Interviewer: This site on the nitrogen fixation protein NifT mixes lysines, acidic side chains and exposed hydrophobic residues. How does an antibody Fv satisfy them all together?

The target sequence: MKVTLRKTAKGYEIYVPKKDLEEPVVAMENEAPWGGWIEIGNGWRFQMPEMPADTPLPLTVEARRLSAD

The starting Fv: VH: QVQLVQSGAEVKKPGASVKVSCKASGYTLTRAWVHWVRQAPGQGLEWIGEFYPAENIKNYNEKFKSKATMTVDTSTNTAYMELSSLRSEDTAVYYCASDSPDDDGDLMAYWGQGTLVTVSS VL: DIQMTQSPSSLSASVGDRVTITCSASSSVISIYWYQQKPGKAPKLLIYDTSNLQSGVPSRFSGSGSGTDYTFTISSLQPEDIATYYCQQSSVYTSTFGQGTKVEIK

A model of the two together, with the target as the first chain:
Amino acid sequence: MKVTLRKTAKGYEIYVPKKDLEEPVVAMENEAPWGGWIEIGNGWRFQMPEMPADTPLPLTVEARRLSAD
Amino acid sequence: QVQLVQSGAEVKKPGASVKVSCKASGYTLTRAWVHWVRQAPGQGLEWIGEFYPAENIKNYNEKFKSKATMTVDTSTNTAYMELSSLRSEDTAVYYCASDSPDDDGDLMAYWGQGTLVTVSS
Amino acid sequence: DIQMTQSPSSLSASVGDRVTITCSASSSVISIYWYQQKPGKAPKLLIYDTSNLQSGVPSRFSGSGSGTDYTFTISSLQPEDIATYYCQQSSVYTSTFGQGTKVEIK
């Protein structure tokens, strides 16, 4: 699933183009949003690709939605 | 019923351009990922690029950045790919593909029938 | 770009055999997709997100793997499974296909 990650004043935000959905990142496995899971405000989790911590944002990447429930 | 219908086969001379169309029915391309893939005779699949019309997100395979131009006309629900400066190695079947409106992923779930472009002197 | 290497390039097997195709990425990917292509036809999506069957795909097809190493399996080869199979990855803003694996019946 393609997602756009962007930096905000309070942290990070995910936009899901296919769903026209915009949600804040509320939890992350790692210190950076890369290489681990992230959770967004609606409870969805994504496995994020490995990227350098200083990767410029915004950036659209392939992420895998992890099972909910 | 979801369908992608492509324009007919083309025969071109080296140095010419071609514009292949891909008309979608059963859903709207505006919020779908549209992909272009080619296959030379007897060869494998080669990804050309993808386009998400609603956000104007275009990603090209580096090999094709100076050769291919992707557009979508949302009023006719038709994707286009123009190839410029055609050479004999551009002879291939060109496919459009799109995701399902209801799928959570960015999938190539629907495929056009393919358009043969032949480049010969 | 991430290169995808399929193995084997071709294989010949009997009806009912278990067939396994591997796909190796040059660097770690999130997941991959598997396609079937019959001669003169457009590719058909079989497996998405590494292991999920697309709607209408028989359960004899399966996928697994993570990181750089992925596997596609046909548990019991059928005559209608004669085709070329491709893996595909989608990374940051590029996608690549493997070279293909041609599956034939003995």
């Amino acid at each position: 699933m393609k997602v756009t990650l962007r930096k905000t004043a309070k942290g990070y935000e995910i936009y899901v183009p296919k769903k026209d959905l915009e949600e804040p990142v509320v939890a992350m496995e790692n210190e950076a949003p890369w290489g681990g899971w992230i959770e967004i405000g609606n409870g969805w989790r994504f496995q994020m690709p490995e990227m350098p911590a200083d990767t410029p944002l915004p950036l659209t990447v392939e992420a895998r939605r992890l099972s909910a429930d | 019923q979801v369908q992608l219908v492509q324009s007919g086969a083309e025969v071109k001379k080296p140095g010419a351009s071609v514009k292949v169309s891909c008309k979608a029915s059963g859903y709207t391309l505006t919020r779908a990922w549209v992909h272009w893939v080619r296959q030379a005779p007897g060869q494998g699949l080669e990804w050309i690029g993808e386009f998400y019309p609603a956000e104007n997100i275009k990603n090209y395979n580096e090999k094709f950045k100076s050769k291919a131009t992707m557009t979508v006309d949302t009023s006719t629900n038709t994707a286009y790919m123009e190839l410029s400066s055609l050479r004999s190695e551009d002879t291939a079947v060109y496919y459009c593909a799109s995701d399902s409106p209801d799928d959570d992923g960015d999938l190539m779930a629907y495929w056009g029938q393919g358009t043969l472009v032949t480049v010969s002197s | 770009d991430i290169q995808m290497t399929q193995s084997p390039s071709s294989l010949s097997a009997s009806v009912g055999d278990r067939v396994t195709i591997t796909c190796s990425a040059s660097s770690s990917v999130i997941s991959i997709y598997w396609y079937q292509q019959k001669p003169g036809k457009a590719p058909k999506l079989l497996i998405y997100d590494t292991s999920n069957l697309q709607s209408g795909v028989p359960s004899r097809f399966s996928g697994s793997g993570s990181g750089t190493d992925y596997t596609f399996t046909i548990s019991s080869l059928q005559p209608e499974d004669i085709a070329t199979y491709y893996c595909q990855q989608s990374s940051v803003y590029t996608s690549t296909f493997g070279q293909g694996t041609k599956v034939e019946i003995k």

Designer: We compare each variant with the parent sequence, the best design so far. Every structure and binding outcome is a prediction, with no experimental affinity data behind it. HC and LC mark the Fv's heavy and light chains, each numbered sequentially; unprefixed positions are the target's.

Interviewer: I'm tempted to drop HC P101T with LC S31G and S91R. Would I miss a better binder?

Designer: No, predicted binding declines sharply. Only LC S91 reaches the target, grazing K2 and E62, and the variant has no reliable pose. Arginine might crowd that spot, but the other mutations could alter loop shape.

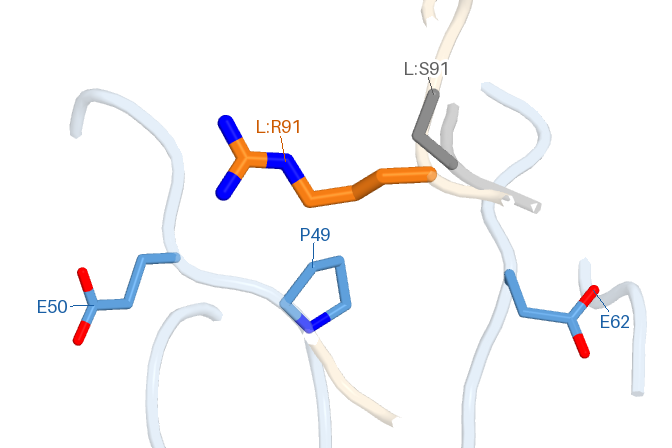
LC S91R near target P49, E50 and E62, with the old side chain gray, the new one orange and target residues blue. In every panel, a dashed line is a polar contact in that particular model; only those that persist from model to model count as bonds in the text.

Interviewer: Would you expect LC I30E to destabilise the complex?

Designer: Yes, it is likely destabilised. The isoleucine rests against target Q47, M48, P49, A63 and R64, whereas the variant cannot be placed confidently. A charge probably suits this snug patch poorly.

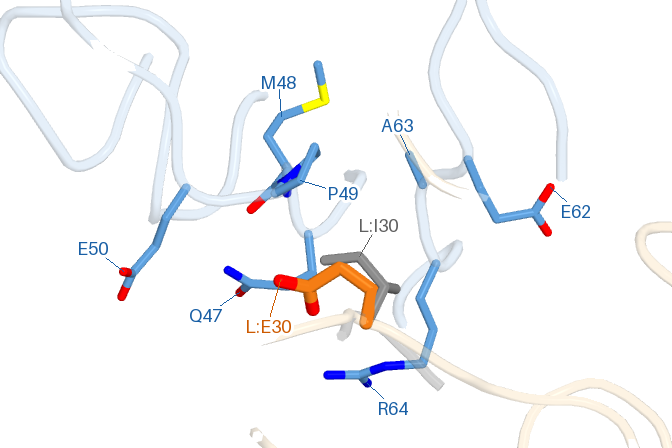
LC I30E beside target Q47, P49, E62 and R64.

Interviewer: Judge LC V92F: does binding drop?

Designer: Yes, it is predicted to drop. Valine nestles among target M51, L59 and V61; with phenylalanine, the pose becomes uncertain. Both are hydrophobic, so I suspect the ring is too bulky.

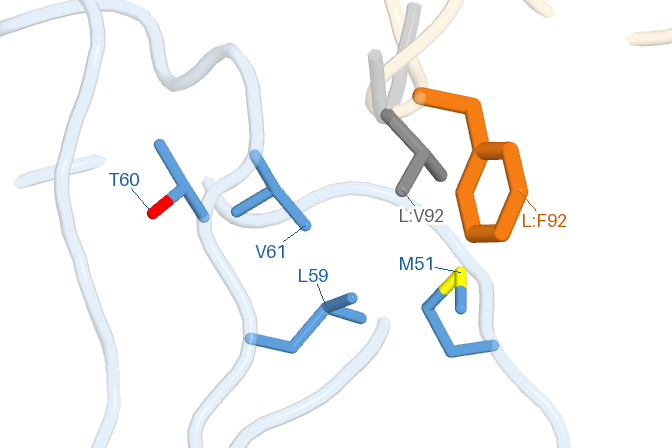
LC V92F among target M51, L59 and V61.

Interviewer: True or false: HC R31I changes binding very little.

Designer: True, as modelled. Arginine forms a salt bridge with target D20, while isoleucine makes no lasting contact. HC W33 gains packing against T60, which may compensate. The parent sequence stays.

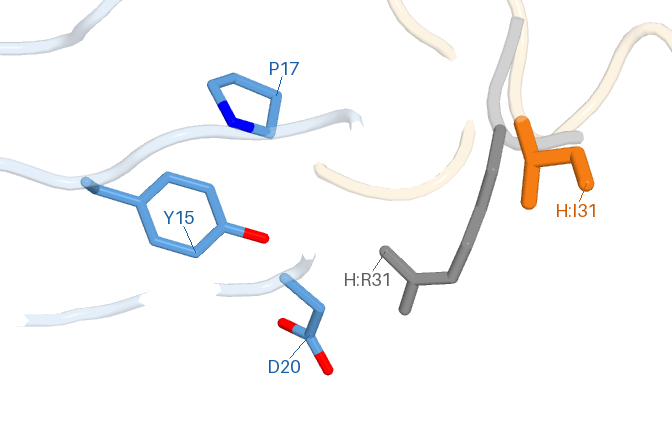
HC R31I near target Y15, P17 and D20.

Interviewer: Would skipping HC Y52F cost me a better binder?

Designer: Yes, keep it: predicted binding is far better, making this the parent sequence. The ring still lies against target P17 and K18 but loses its hydrogen bond to the P17 backbone. HC R31 gains one to Y15, while HC G105 loses one to K18. Perhaps the hydroxyl costs more to bury than its bond repays.

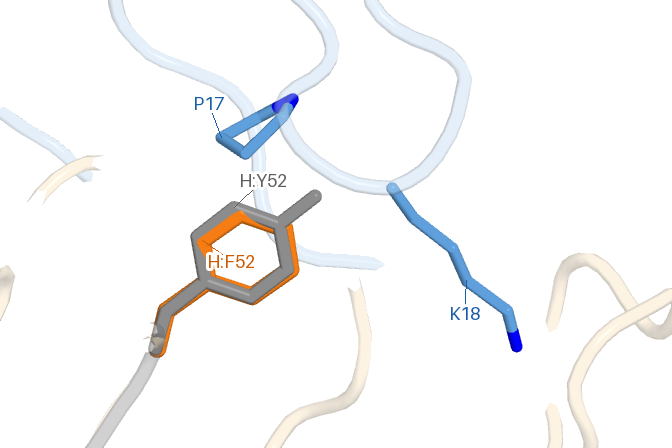
HC Y52F against target P17 and K18.

Interviewer: Would HC E55Y with D99K destabilise the complex?

Designer: Yes, severely, the prediction says. In the parent sequence, HC E55 hydrogen-bonds to target Y15 and HC D99 forms a salt bridge with K18. No convincing pose emerges for the variant. Lysine facing lysine could repel, though the tyrosine may contribute.

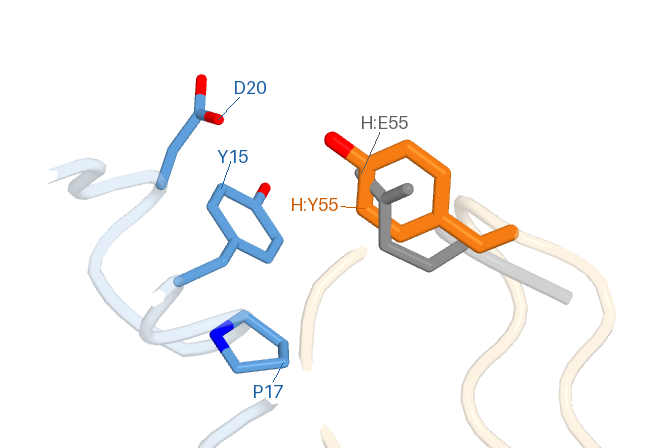
HC E55Y near target Y15, P17 and D20, with the variant laid onto the parent's pose.

Interviewer: Does binding fall with HC E55V and L107Y?

Designer: No, computed binding holds steady, so neither is adopted. Valine keeps the packing against target Y15, giving up the hydrogen bond but also a like charge near D20; those effects may cancel. Neither side chain at HC 107 engages the target consistently.

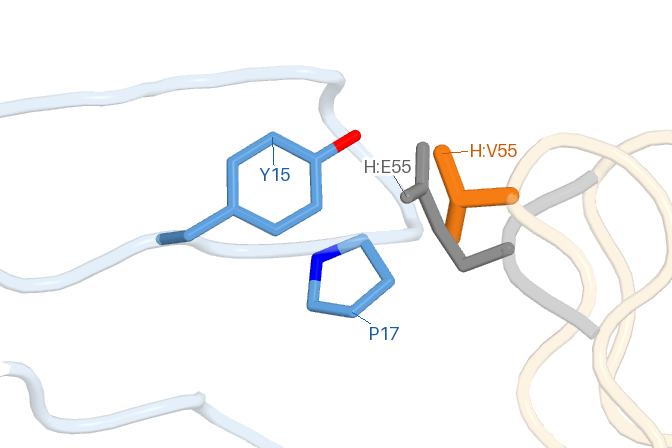
HC E55V beside target Y15 and P17.

Interviewer: True or false: HC W33S and D99F with LC Y93D make little difference.

Designer: False; predicted binding deteriorates badly. The original side chains cover target K2 and T60, pair with K18 and contact L59, respectively. The variant has no dependable pose, and losing two aromatics and an acid together leaves the cause open.

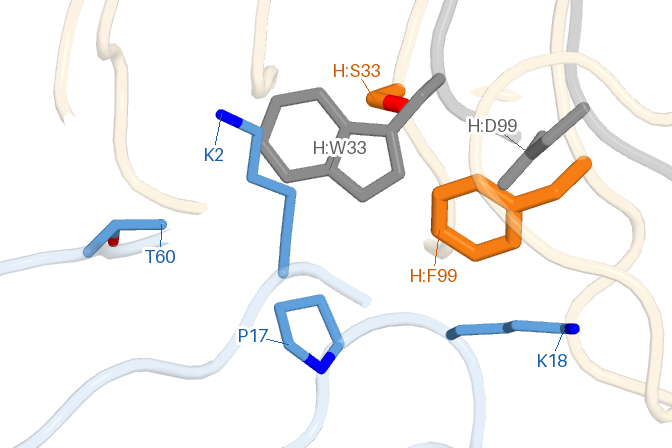
HC D99F and W33S near target K2, P17, K18 and T60.

Interviewer: If I discard HC D102Y with LC S90R, do I miss a better binder?

Designer: No, modelled binding declines. At LC 90, arginine retains contact with target E62 but loses serine's hydrogen bond to K2, and may repel that lysine. The HC mutation gives up only a faint contact with K19, though its effect isn't isolated.

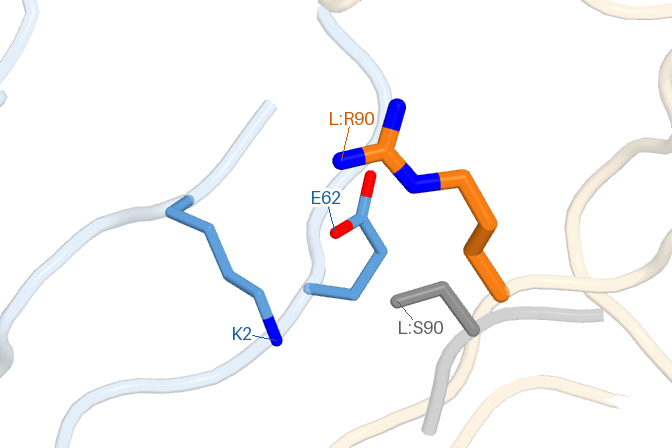
LC S90R beside target K2 and E62.

Interviewer: Would you expect HC F52H, D99S and D104Q to destabilise the complex?

Designer: Yes, it is likely much less stable. The phenylalanine lies against target P17 and K18, HC D99 pairs with K18, and HC D104 with K19 and R65. The variant's placement is unreliable, plausibly because two acids facing this basic patch are gone.

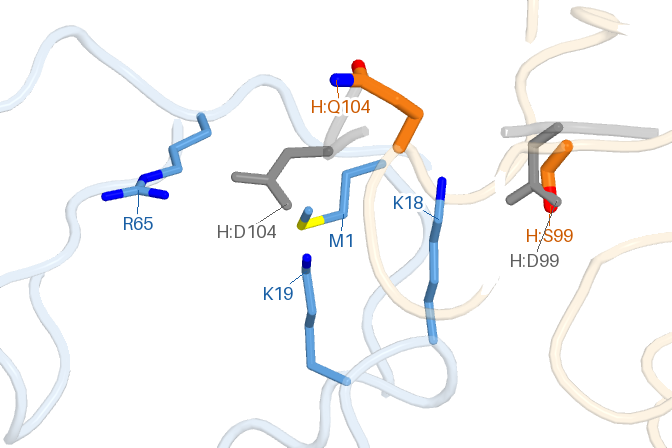
HC D104Q and D99S near target M1, K18, K19 and R65, with the variant laid onto the parent's pose.

Interviewer: Judge HC R31F with LC S91A and V92L: does binding drop?

Designer: Yes, steeply in the prediction. Phenylalanine only brushes target K18, giving up arginine's bonds to Y15, P17 and D20. Alanine loses marginal contacts, and leucine keeps M51 but loses L59 and V61. Arginine was dispensable in the starting design, so I can't simply blame its loss.

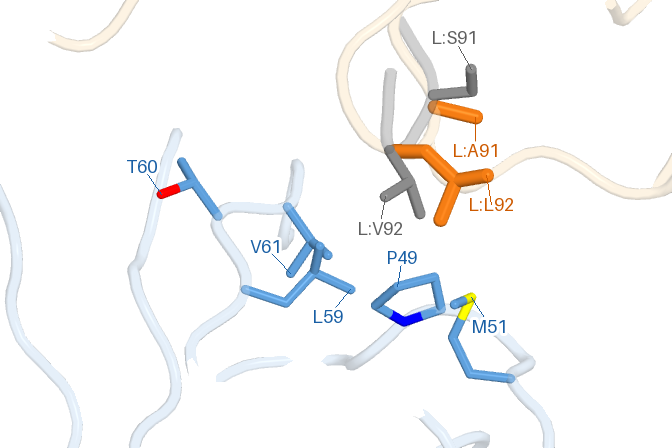
LC V92L and S91A near target P49, M51, L59 and V61.

Interviewer: True or false: HC I57S and S100Y with LC Y93I hardly affect binding.

Designer: False; computed binding deteriorates. HC 57 loses a light touch on target P17, HC 100 keeps its backbone bond to K18, and LC 93 still contacts L59. Nearby, LC V92 loses L59 and V61. These shifts don't identify a cause.

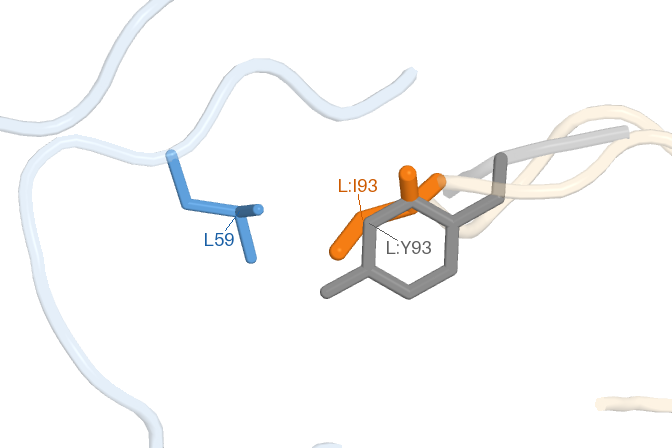
LC Y93I beside target L59.

Interviewer: I'm tempted to drop HC D99M. Would that mean missing a better binder?

Designer: No, drop it; predicted binding declines. Aspartate lies against target K18 and forms a salt bridge, whereas methionine scarcely reaches it. With just one mutation, this is good evidence that the charge pairing matters.

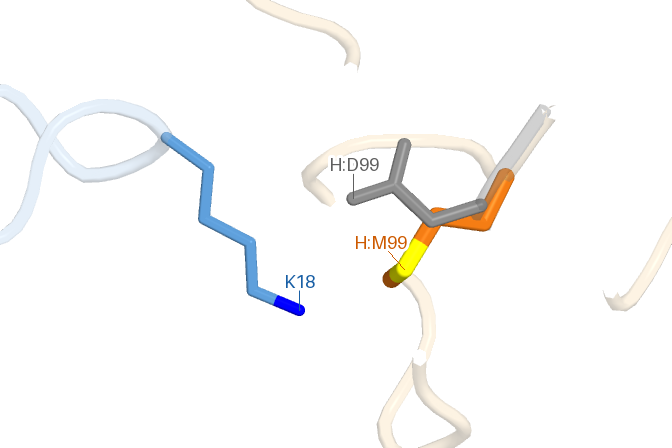
HC D99M beside target K18.

Interviewer: Would HC K58I with LC I30V and Y93I destabilise the complex?

Designer: No, it is likely stabilised, and this becomes the parent sequence. Valine keeps target Q47, P49, A63 and the backbone bond to R64, trading packing on R64 for E62. LC 93 still contacts L59, and HC 58 makes no steady contact either way. LC V92 again loses L59 and V61, so that loss seems tolerable. No mutation earns sole credit.

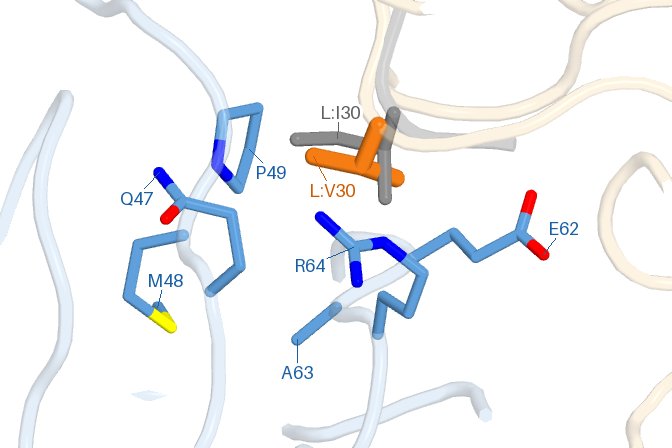
LC I30V among target Q47, P49, E62, A63 and R64.

Interviewer: Judge HC F52I with N59Q: does binding drop?

Designer: No, predicted binding climbs, and both carry forward. Isoleucine keeps target P17 but releases K18, while glutamine, like asparagine, just skims T60. LC V92 gains contact with P49. An aromatic ring seems unnecessary at HC 52, though either mutation could supply the gain.

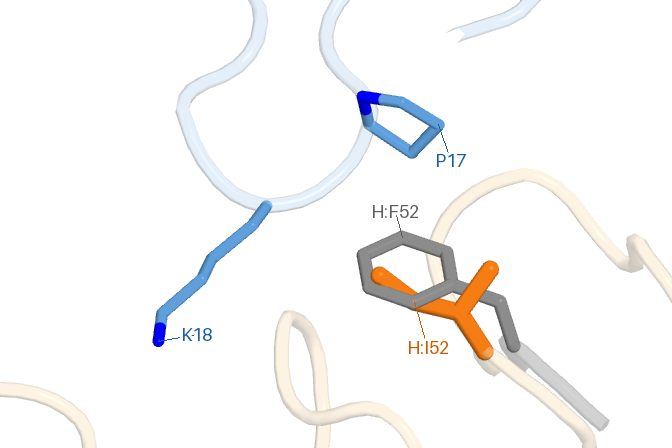
HC F52I beside target P17 and K18.

Interviewer: True or false: HC I52N and D99E with LC V30T change binding very little.

Designer: False; modelled binding deteriorates greatly. The parent's hydrophobic side chains meet target P17 and the P49 patch, and its aspartate pairs with K18. The variant finds no trustworthy pose. Added polarity may hurt, or glutamate may be too long despite keeping the charge.

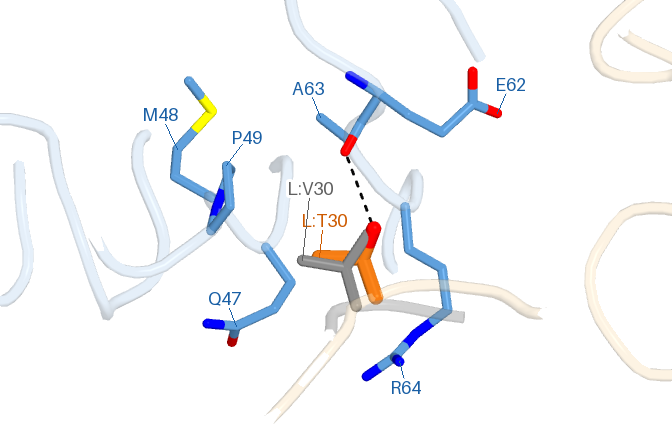
LC V30T among target Q47, P49, E62 and R64.

Interviewer: Would leaving out HC D104M with LC S28N and S90D cost me a better binder?

Designer: No, predicted binding is much weaker. HC D104 contacts target M1 and pairs with K19, LC S28 grazes E50, and LC S90 hydrogen-bonds to K2. The variant's pose is unresolved. Losing the salt bridge or putting an acid near E62 could each be responsible.

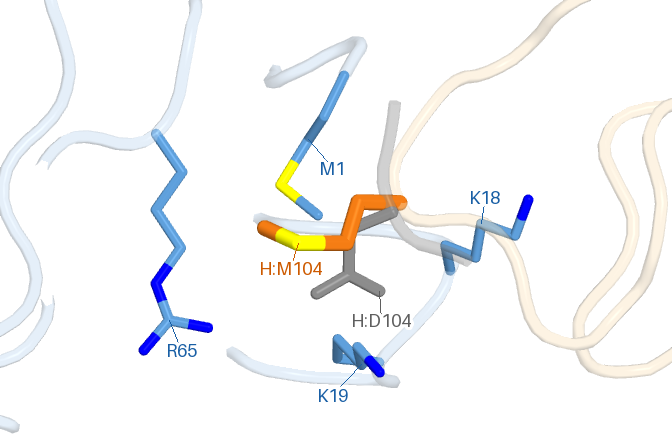
HC D104M near target M1, K18, K19 and R65.

Interviewer: Would you expect HC S100Y and D103Q with LC S90H to destabilise the complex?

Designer: Yes, a large loss of stability is predicted. Both HC positions keep their backbone bonds to target K18. Histidine still hydrogen-bonds to K2, but the backbone bond from LC 90 disappears, as does LC V92's contact with P49. These modest changes don't fully explain the loss.

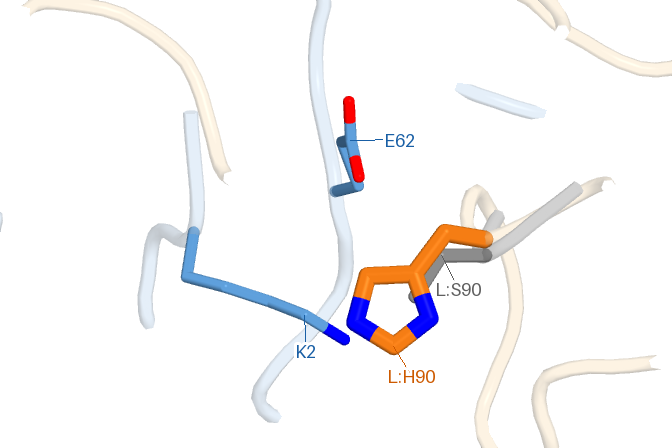
LC S90H beside target K2 and E62.

Interviewer: Which design comes out best overall?

Designer: The one carrying HC Y52I, K58I and N59Q with LC I30V and Y93I. It has a confident modelled interface and is predicted to bind far better than the start.

Its sequence: VH: QVQLVQSGAEVKKPGASVKVSCKASGYTLTRAWVHWVRQAPGQGLEWIGEFIPAENIIQYNEKFKSKATMTVDTSTNTAYMELSSLRSEDTAVYYCASDSPDDDGDLMAYWGQGTLVTVSS VL: DIQMTQSPSSLSASVGDRVTITCSASSSVVSIYWYQQKPGKAPKLLIYDTSNLQSGVPSRFSGSGSGTDYTFTISSLQPEDIATYYCQQSSVITSTFGQGTKVEIK

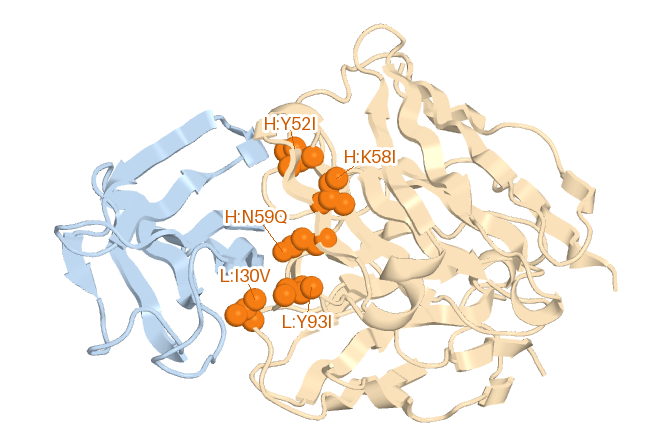
The whole final complex, with the target pale blue, the binder pale orange and side chains differing from the start as orange spheres.

Interviewer: So what does this target want from a binder?

Designer: The predictions favor acids facing its lysines: HC D99 at K18, which has the most direct support, HC D104 at K19 and HC E50 at K2. Backbone hydrogen bonds from HC 100 and 103 also hold K18, while HC W33 covers K2, P17 and T60.

They favor hydrophobic side chains at HC 52 against P17 and LC 93 against L59, and compact ones at LC 30 and 92 around P49 and M51. A small serine at LC 90 suits K2; every replacement appears in a weaker predicted binder, though never alone. HC 31 and 55 seem more forgiving. Above all, the predictions argue against a negative charge at LC 30, a bulky ring at LC 92, restoring the tyrosine hydroxyl at HC 52, and removing the acid that faces K18.